# Designing a 67-residue minibinder against a basic strand-and-helix site on acetylglucosaminylphosphatidylinositol deacetylase

The site poses a problem of charge and shape together. The target, acetylglucosaminylphosphatidylinositol deacetylase, offers an exposed strand (D115, W116, R117, R118) beside a helix carrying R128, E129, A131, F132, R135, H136 and Q139. Arginines dominate, but the acid E129 sits among them, and F132 adds a greasy, aromatic patch. A binder must pair with the strand, answer the positive charges and still cover F132.

Every statement about binding below rests on computed scores and modelled structures, not on laboratory measurement.

Target sequence: MSQNLIQSAGGTPWAAWQQSAHLARATWLDSRQLCPPGRRLVLIAPHPDDEILMAGGLLAGFKGREDELVLISATDGEGSHPGSSHWTEHRLRRQRPQESRLALQQLDLDLERLDWRRLHLKDGQLPREEAFLTRHLTQLLRADDLLMATWRSDGHCDHEAVGRAAAQAAATRGVHLAEVPVWAWHWAEPDDPRLPWPRAHRVQLDESRLARKRKALAAHASQLQPDGEQPPVLPPHLLDCLLQPFELVFL

Starting binder sequence: MAKHYEMIKAKSFSEIKEGAKVVEVDIITDDDGDFDYANLILKDADDNYTLARLTKDGELYLLKKVN

Computed backbone of the complex, before any changes:
Amino acid sequence: MSQNLIQSAGGTPWAAWQQSAHLARATWLDSRQLCPPGRRLVLIAPHPDDEILMAGGLLAGFKGREDELVLISATDGEGSHPGSSHWTEHRLRRQRPQESRLALQQLDLDLERLDWRRLHLKDGQLPREEAFLTRHLTQLLRADDLLMATWRSDGHCDHEAVGRAAAQAAATRGVHLAEVPVWAWHWAEPDDPRLPWPRAHRVQLDESRLARKRKALAAHASQLQPDGEQPPVLPPHLLDCLLQPFELVFL
Amino acid sequence: MAKHYEMIKAKSFSEIKEGAKVVEVDIITDDDGDFDYANLILKDADDNYTLARLTKDGELYLLKKVN
Repeated sequence: MSQNLIQSAGGTPWAAWQQSAHLARATWLDSRQLCPPGRRLVLIAPHPDDEILMAGGLLAGFKGREDELVLISATDGEGSHPGSSHWTEHRLRRQRPQESRLALQQLDLDLERLDWRRLHLKDGQLPREEAFLTRHLTQLLRADDLLMATWRSDGHCDHEAVGRAAAQAAATRGVHLAEVPVWAWHWAEPDDPRLPWPRAHRVQLDESRLARKRKALAAHASQLQPDGEQPPVLPPHLLDCLLQPFELVFL
Repeated sequence: MAKHYEMIKAKSFSEIKEGAKVVEVDIITDDDGDFDYANLILKDADDNYTLARLTKDGELYLLKKVN
């Protein structure tokens, strides 16, 4: 069901989003207001690239604060090219985590200080893991954490499962939750009432952080290049929306 | 300390820290409804938690520091 929104959509261009009254009115937020020094960020990403798509600009601000970041990679993203003779699941399981490592290095993060957990759950099957993810997050969280996850209605089944697990864990522990739309930029229309606009905030990115996000995203070559006649997994219209001088979060 | 962890196949069940208890079990079935694997949360005597996975073939995976 949730993937129908992504597959049936033509892809909303950034130019259309520029006409959105709801987006234009979303509250600006400084990244230091969202996650000040001393507050740990726990970020859970369904697939390699999601951490950059969601929050690459925010993550660039953790240079010198890597001890305050926990990154959970739920899958290795091995299912991104179904039927490809070149990008087999075996090959992607090796390639995509390495692309994430390179992306984090492009953010100038010290990976030796980063708490990075790779769970090796099956791509496309995170709904089956929702209870497990909820319990792991609940055990991991501390009272003053910010938990960041993909939005629970983002349209991709894995993104939604992670979002639901994060929402339940955050409620259980009484910690702040930030949900991030990724695929919603693709399938939603400007001012779409399905998005929770009263919760919408634009986390400001300066030019340096945006530039680092752009470089980090480029490390995900397998997701950006065509595969023979198949277009890139990440459509250009989506990338335009995610490479703006802000990152949209629902608080 | 910022460290990297992965789910890695254990050489034997003895890699589970002595005194650890299973505090959560999550059973995963395959598309045919048959047992596939169990996700486990383990708690040691010091209240430290770790993750384990037990496959239908009896193989144990543990969340282990790799760097």

In the starting model, the binder's first strand (Y5, E6, M7) runs along the target strand. Its second and third strands (E24, D26, I28, D36, Y37, N39, I41) face the target helix, with Y49 and L51 of the fourth strand nearby. Each design below is compared with the running best, which at first is this starting binder.

## 1. Y5W/R53L

Two changes are made: Y5W on the first strand and R53L on the fourth. The design scores far below the running best, which stays as it is. In the starting model, Y5 makes backbone hydrogen bonds with target W116 and R118 and lies against R117, while the R53 side chain hydrogen-bonds to the backbone of L119. The new complex has no reliable modelled placement, so its contacts cannot be read. Leucine cannot replace the hydrogen bond of R53, which may contribute, but the two changes are not separated.

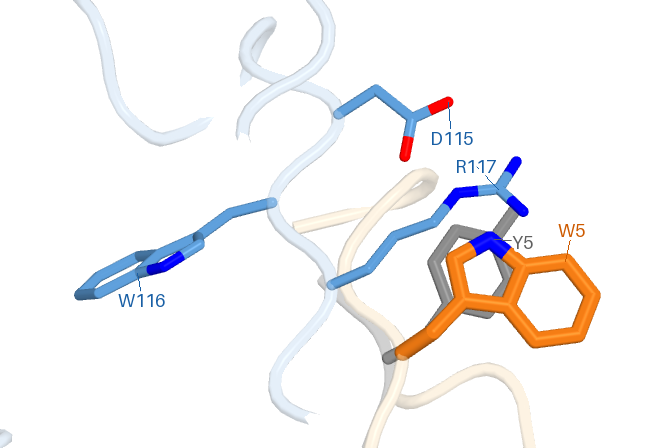
Close-up of Y5W near target residues D115, W116 and R117, with the old side chain gray, the new one orange and the target blue. The close-ups each come from a single predicted structure, whose polar contacts are dashed; the text follows the consensus of the predictions, so the two can differ.

## 2. Y5K

Here Y5 alone becomes lysine. Predicted affinity is higher, and K5 is carried forward in the new running best. The backbone hydrogen bonds with W116 and R118 survive, but the lysine now sits close to R117, a like charge. Elsewhere, binder K3 loses its backbone pairing with W116, and D26 gains contact with R135. The contacts at position 5 do not explain the gain; if anything, the charge argues against it.

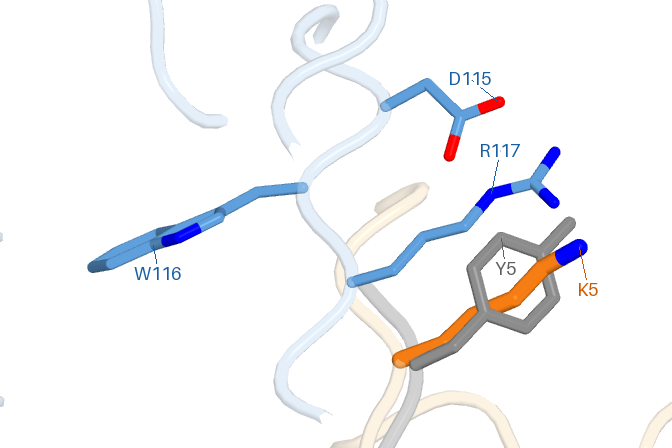
Close-up of Y5K beside target residues D115, W116 and R117.

## 3. Y49Q

Y49, on the fourth strand, changes to glutamine. The design is expected to be a weaker binder than the running best and is not kept. Y49 rests against target Q139 near the end of the helix. Q49 still touches Q139 and even adds a hydrogen bond to it. One likely reason for the drop is that glutamine is smaller and lacks the aromatic ring, so it offers less surface for packing.

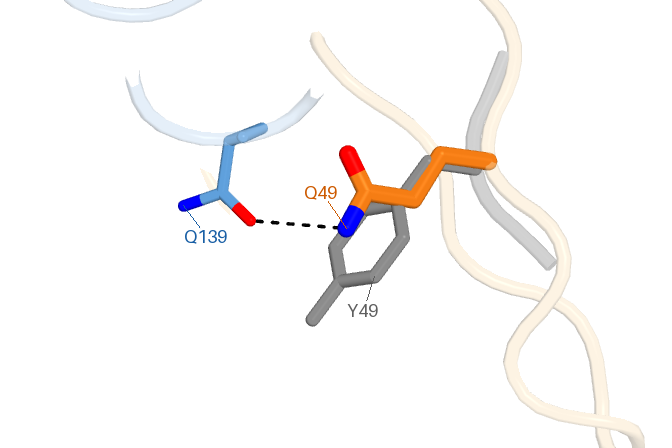
Close-up of Y49Q at target residue Q139.

## 4. E6R/L63K

This design joins E6R on the first strand to L63K on the fifth. It scores far below the running best, which is unchanged. E6 forms a salt bridge with target R118, lies against R118 and H120, and hydrogen-bonds to H120. L63 has only marginal contact with R117, R118 and L119. No dependable pose is modelled for the variant. Both changes bring positive charge towards arginines, a plausible cause of the loss, though the design cannot say how much each contributes.

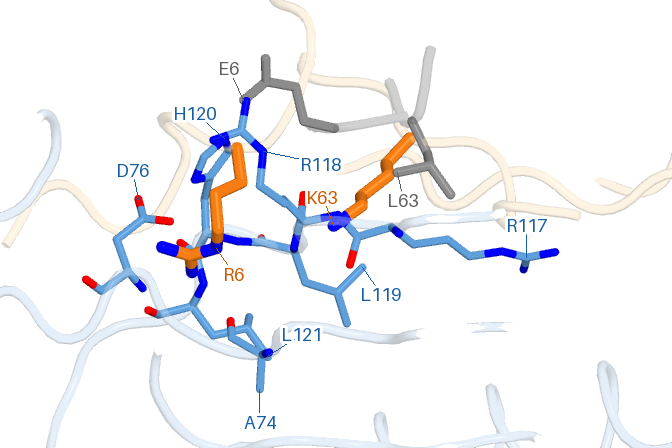
Close-up of E6R/L63K laid onto the earlier design's pose, with target residues A74, D76, R117, R118, L119, H120 and L121.

## 5. E6S/E24F/I28T/T29S

Four changes come together: E6S on the first strand, and E24F, I28T and T29S on the second. The combination is predicted to weaken binding, and the running best stands. S6 keeps the hydrogen bond to H120 but loses the salt bridge with R118. F24 gives up its predecessor's salt bridge with R135 and covers A131, F132 and R135 instead. T28 and S29 leave only faint contact with E129 and R128, where I28 had packed and T29 had made a backbone hydrogen bond. D26 also loses its salt bridge with R135 and lies near the like-charged E129. The lost charge pairs probably matter, but no single change can be blamed.

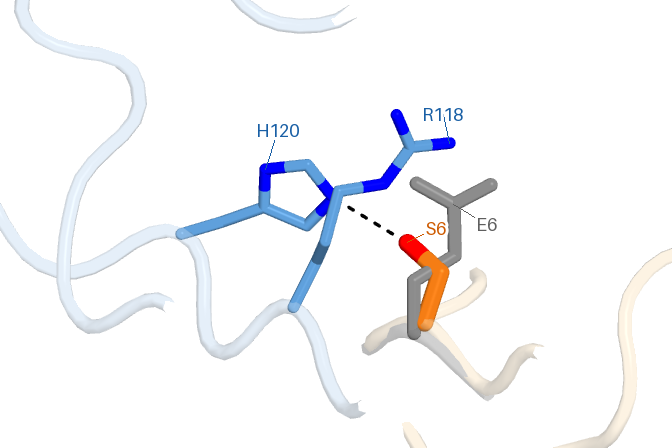
Close-up of E6S with target residues R118 and H120.

## 6. A2S/E24K

A2S, in the loop before the first strand, is paired with E24K on the second strand. The design scores below the running best and is set aside. S2 makes only slight contact with L111 and E112, much as A2 did with E112. The H4 side chain gains a hydrogen bond to the backbone of W116. At position 24, a salt bridge with R135 gives way to a lysine beside that same arginine. This repulsion is a reasonable explanation, although A2S is not tested apart from it.

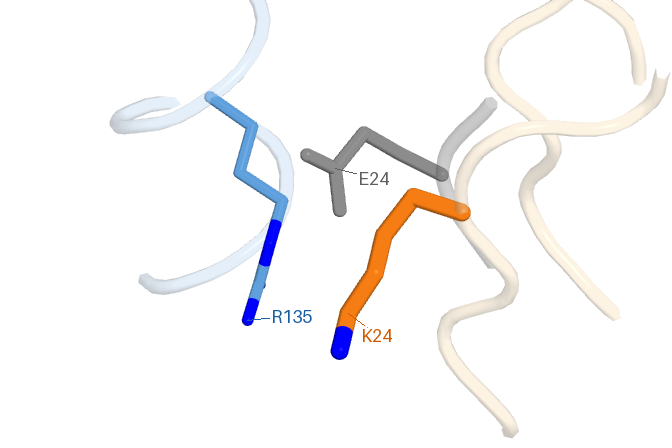
Close-up of E24K facing target residue R135.

## 7. A2S/H4N

A2S appears again, now with H4N in the same loop. This pair is expected to be a stronger binder, so S2 and N4 both join the running best. S2 makes a backbone hydrogen bond to E112. N4 still lies against W116, as H4 did, and its side chain also hydrogen-bonds to the backbone of L111 and L114. Asparagine's small polar amide may suit this stretch of exposed backbone, but the gain belongs to the pair.

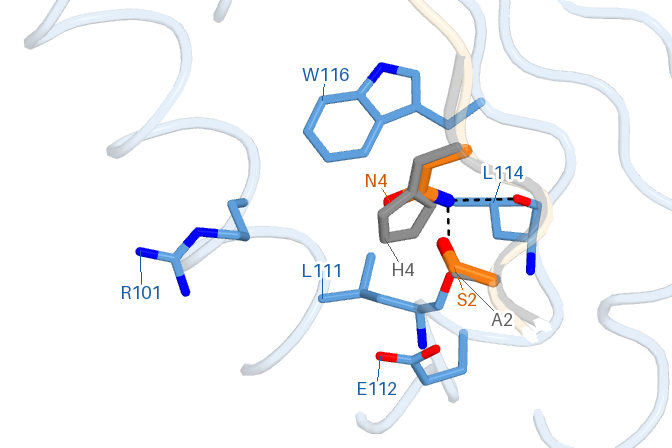
Close-up of H4N and A2S with target residues R101, L111, E112, L114 and W116.

## 8. D30N

D30, in the loop after the second strand, becomes asparagine. The score is essentially level with the running best, and the change is not adopted. Both D30 and N30 only graze target R128. With so little contact on either side, removing the negative charge would be expected to matter little.

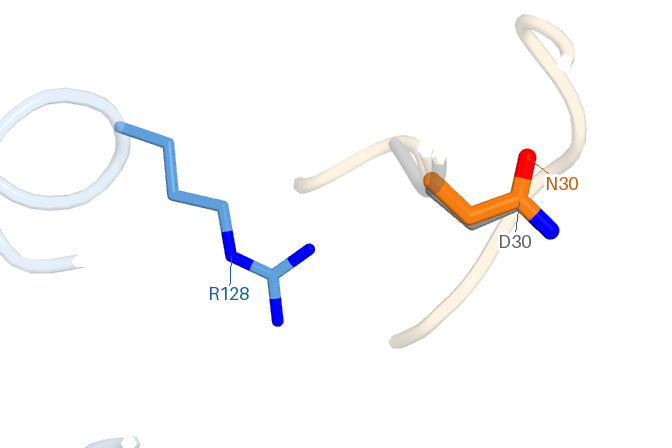
Close-up of D30N near target residue R128.

## 9. E24S/D31S/L40F/D44L

Four changes are combined: E24S on the second strand, D31S in the loop after it, and L40F and D44L on the third strand. The design scores above the running best, and all four changes are carried forward. On paper this looks costly: E24 loses its salt bridge with R135 and D31 loses one with R128. S24 scarcely touches R135, and S31 has no steady contact. Positions 40 and 44 do not steadily touch the target before or after. I41 gains contact with H136, but the contacts do not account for the improvement, nor do they show which change brings it.

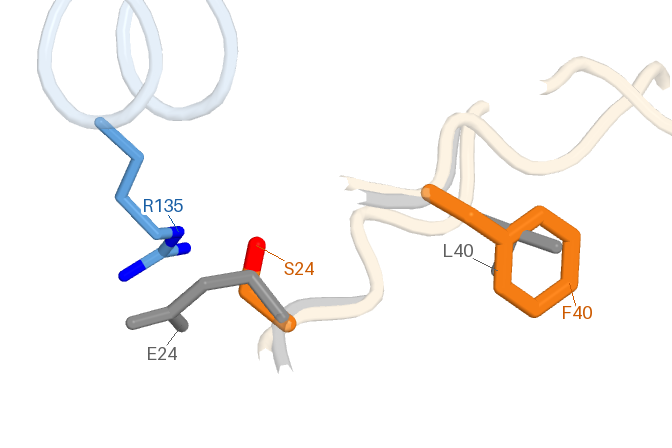
Close-up of E24S and L40F with target residue R135.

## 10. E6T/S24Y

E6T on the first strand is joined by S24Y on the second. Predicted affinity is far lower, and the running best remains. T6 retains a hydrogen bond to H120 but not the salt bridge with R118. Y24 packs against R135, while D26 loses its own salt bridge with R135 and comes close to E129; I28 also loses contact with E129. The bulky tyrosine may disturb its neighbors, but the loss of E6 is mixed in.

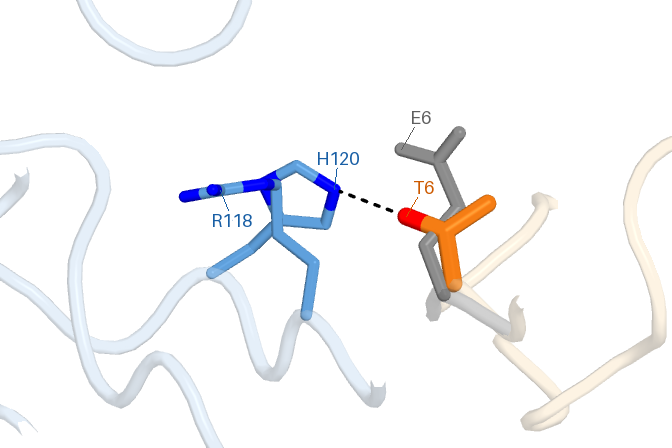
Close-up of E6T with target residues R118 and H120.

## 11. E6I

Only E6 changes, this time to isoleucine. The design is predicted to bind more weakly than the running best, which is kept. I6 still packs against R118 and H120, and M7 picks up new contacts with H120. What disappears is the salt bridge with R118 and the side-chain hydrogen bond to H120. With no other change present, this suggests that packing alone does not replace the polar and charged roles of E6.

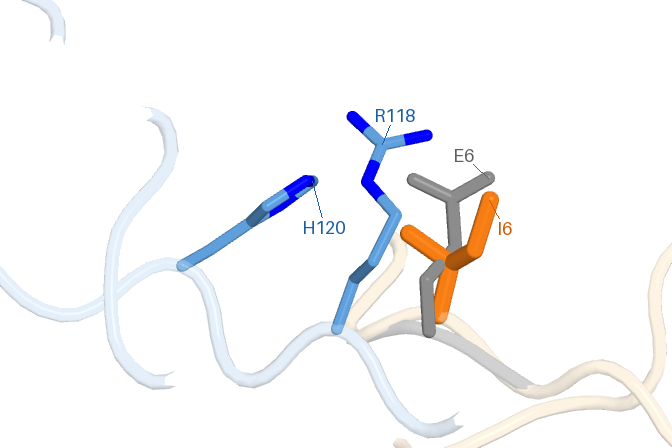
Close-up of E6I with target residues R118 and H120.

## 12. D26Q

D26, central on the second strand, becomes glutamine. The design scores below the running best and goes no further. D26 touches A131, F132 and R135 and forms a salt bridge with R135. Q26 keeps the contacts with A131 and F132 but loses R135 altogether. Glutamine is polar but uncharged, so the missing charge pair is the likeliest reason.

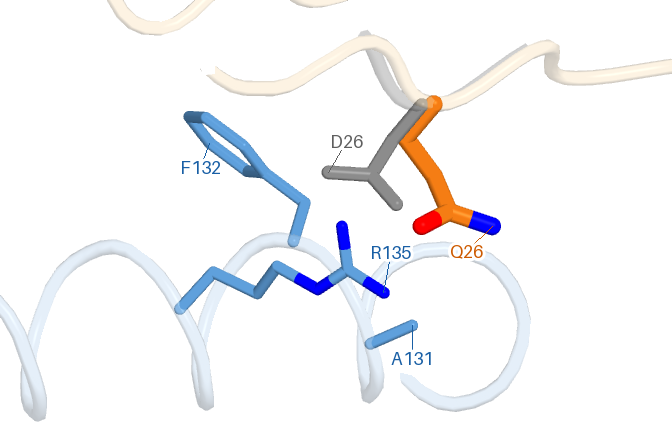
Close-up of D26Q with target residues A131, F132 and R135.

## 13. S2D/I28A/Y37F/N39D

This design gathers S2D in the first loop, I28A on the second strand, and Y37F and N39D on the third. It falls far below the running best, which does not change. Before the changes, I28 packs on R128 and E129, Y37 hydrogen-bonds to both, and N39 hydrogen-bonds to E129 and touches F132. The variant has no trustworthy pose. N39D would set an acid near E129, which may hurt, but the four effects cannot be divided.

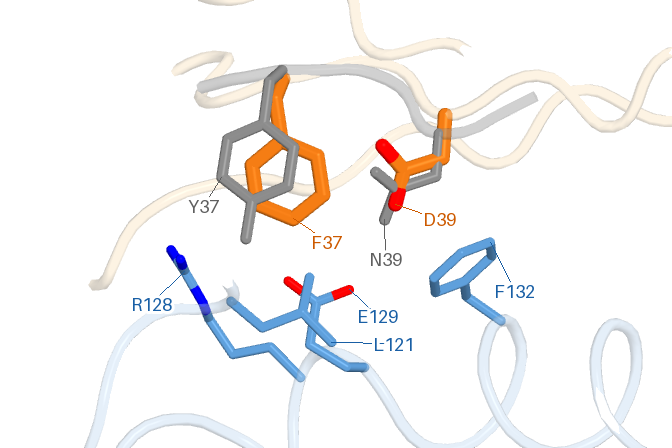
Close-up of Y37F and N39D laid onto the earlier design's pose, with target residues L121, R128, E129 and F132.

## 14. D30N

D30N is tried again, now on the running best that carries S24, S31, F40 and L44. Once more the score is about the same, and D30 is retained. Either side chain brushes R128 only lightly. The repeat agrees with the earlier reading that this position has little influence.

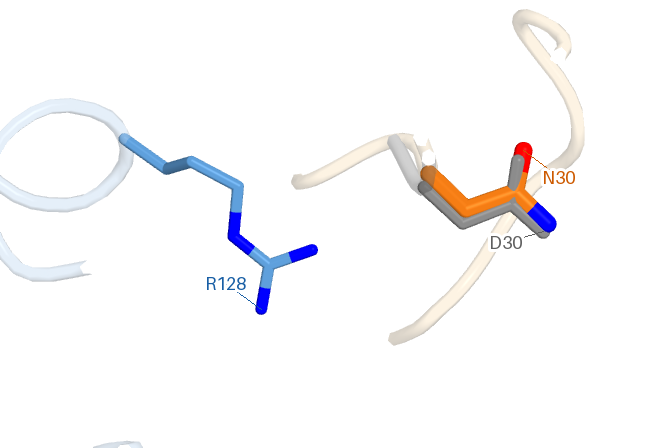
Close-up of D30N near target residue R128, in the later design.

## 15. E6R/D26E

E6R on the first strand is combined with D26E on the second. The pair is expected to be a weaker binder, and neither change is kept. E26 preserves everything D26 does: contact with A131, F132 and R135, and the salt bridge with R135. R6 still lies against R118 and H120, but as a like charge beside R118. The contacts therefore point to position 6, without proving that D26E is harmless.

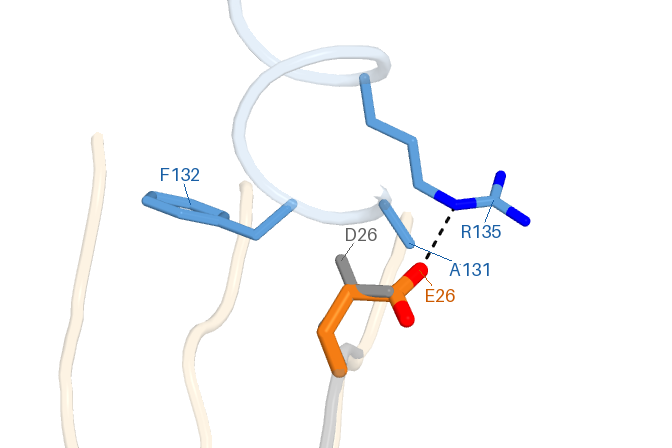
Close-up of D26E with target residues A131, F132 and R135.

## 16. D26K

D26 alone becomes lysine. Predicted affinity drops far below that of the running best, which is left in place. K26 keeps its contacts with A131 and F132 but loses R135, and Y37 loses its hydrogen bond to R128. A positive side chain cannot form the salt bridge with R135 and would tend to repel it, which may be why the fall is larger than with the neutral glutamine.

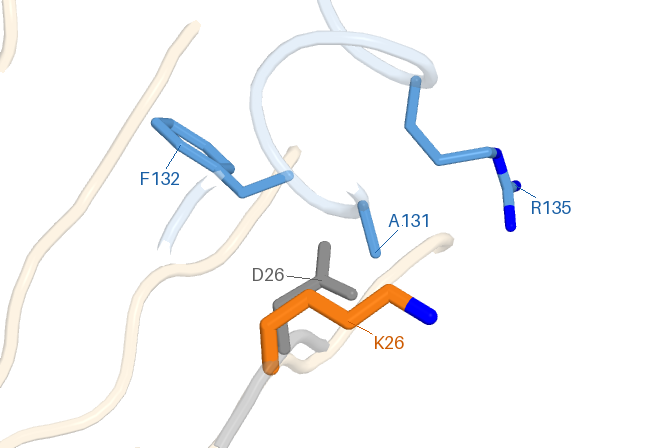
Close-up of D26K with target residues A131, F132 and R135.

## The final design

The overall best is the design from trial 9, which carries A2S, H4N, Y5K, E24S, D31S, L40F and D44L. It scores far above the starting binder, and its modelled interface is confident.

Final binder sequence: MSKNKEMIKAKSFSEIKEGAKVVSVDIITDSDGDFDYANFILKLADDNYTLARLTKDGELYLLKKVN

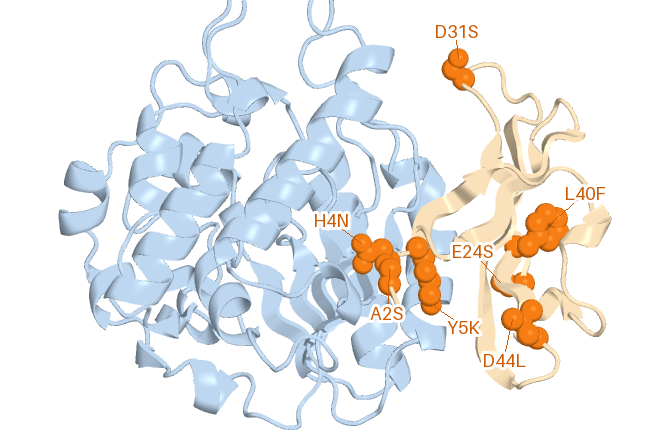
The whole final complex, with the target pale blue, the binder pale orange and the side chains that differ from the start shown as orange spheres.

## What this target wants from a binder

The predictions favor a first strand that pairs through its backbone with target W116 and R118. Position 5 accepts lysine there, for reasons the contacts leave open. Position 6 favors glutamate, which answers R118 and H120 together: isoleucine alone scores lower, and serine, threonine and arginine appear only in losing combinations.

Position 26 favors an acid facing R135, beside A131 and F132. Glutamine weakens the prediction and lysine weakens it greatly, while glutamate keeps the contacts but is untested alone. More acid is not always better, since the design that gives up E24 and D31 scores higher, though it does so with two other changes. At position 24, a small serine belongs to that winning set, whereas lysine, phenylalanine and tyrosine occur only in weaker combinations.

In the first loop, serine at 2 and asparagine at 4 are favored as a pair, reaching E112 and the backbone of L111 and L114. Position 49 favors tyrosine over glutamine against Q139. I28, Y37 and N39 cover R128, E129 and F132 in the final model, and the designs that alter them score lower, but always with several changes at once. Position 30 appears indifferent to aspartate or asparagine.

What to avoid, on these predictions, is positive charge facing R118 or R135, and the loss of the acids at positions 6 and 26.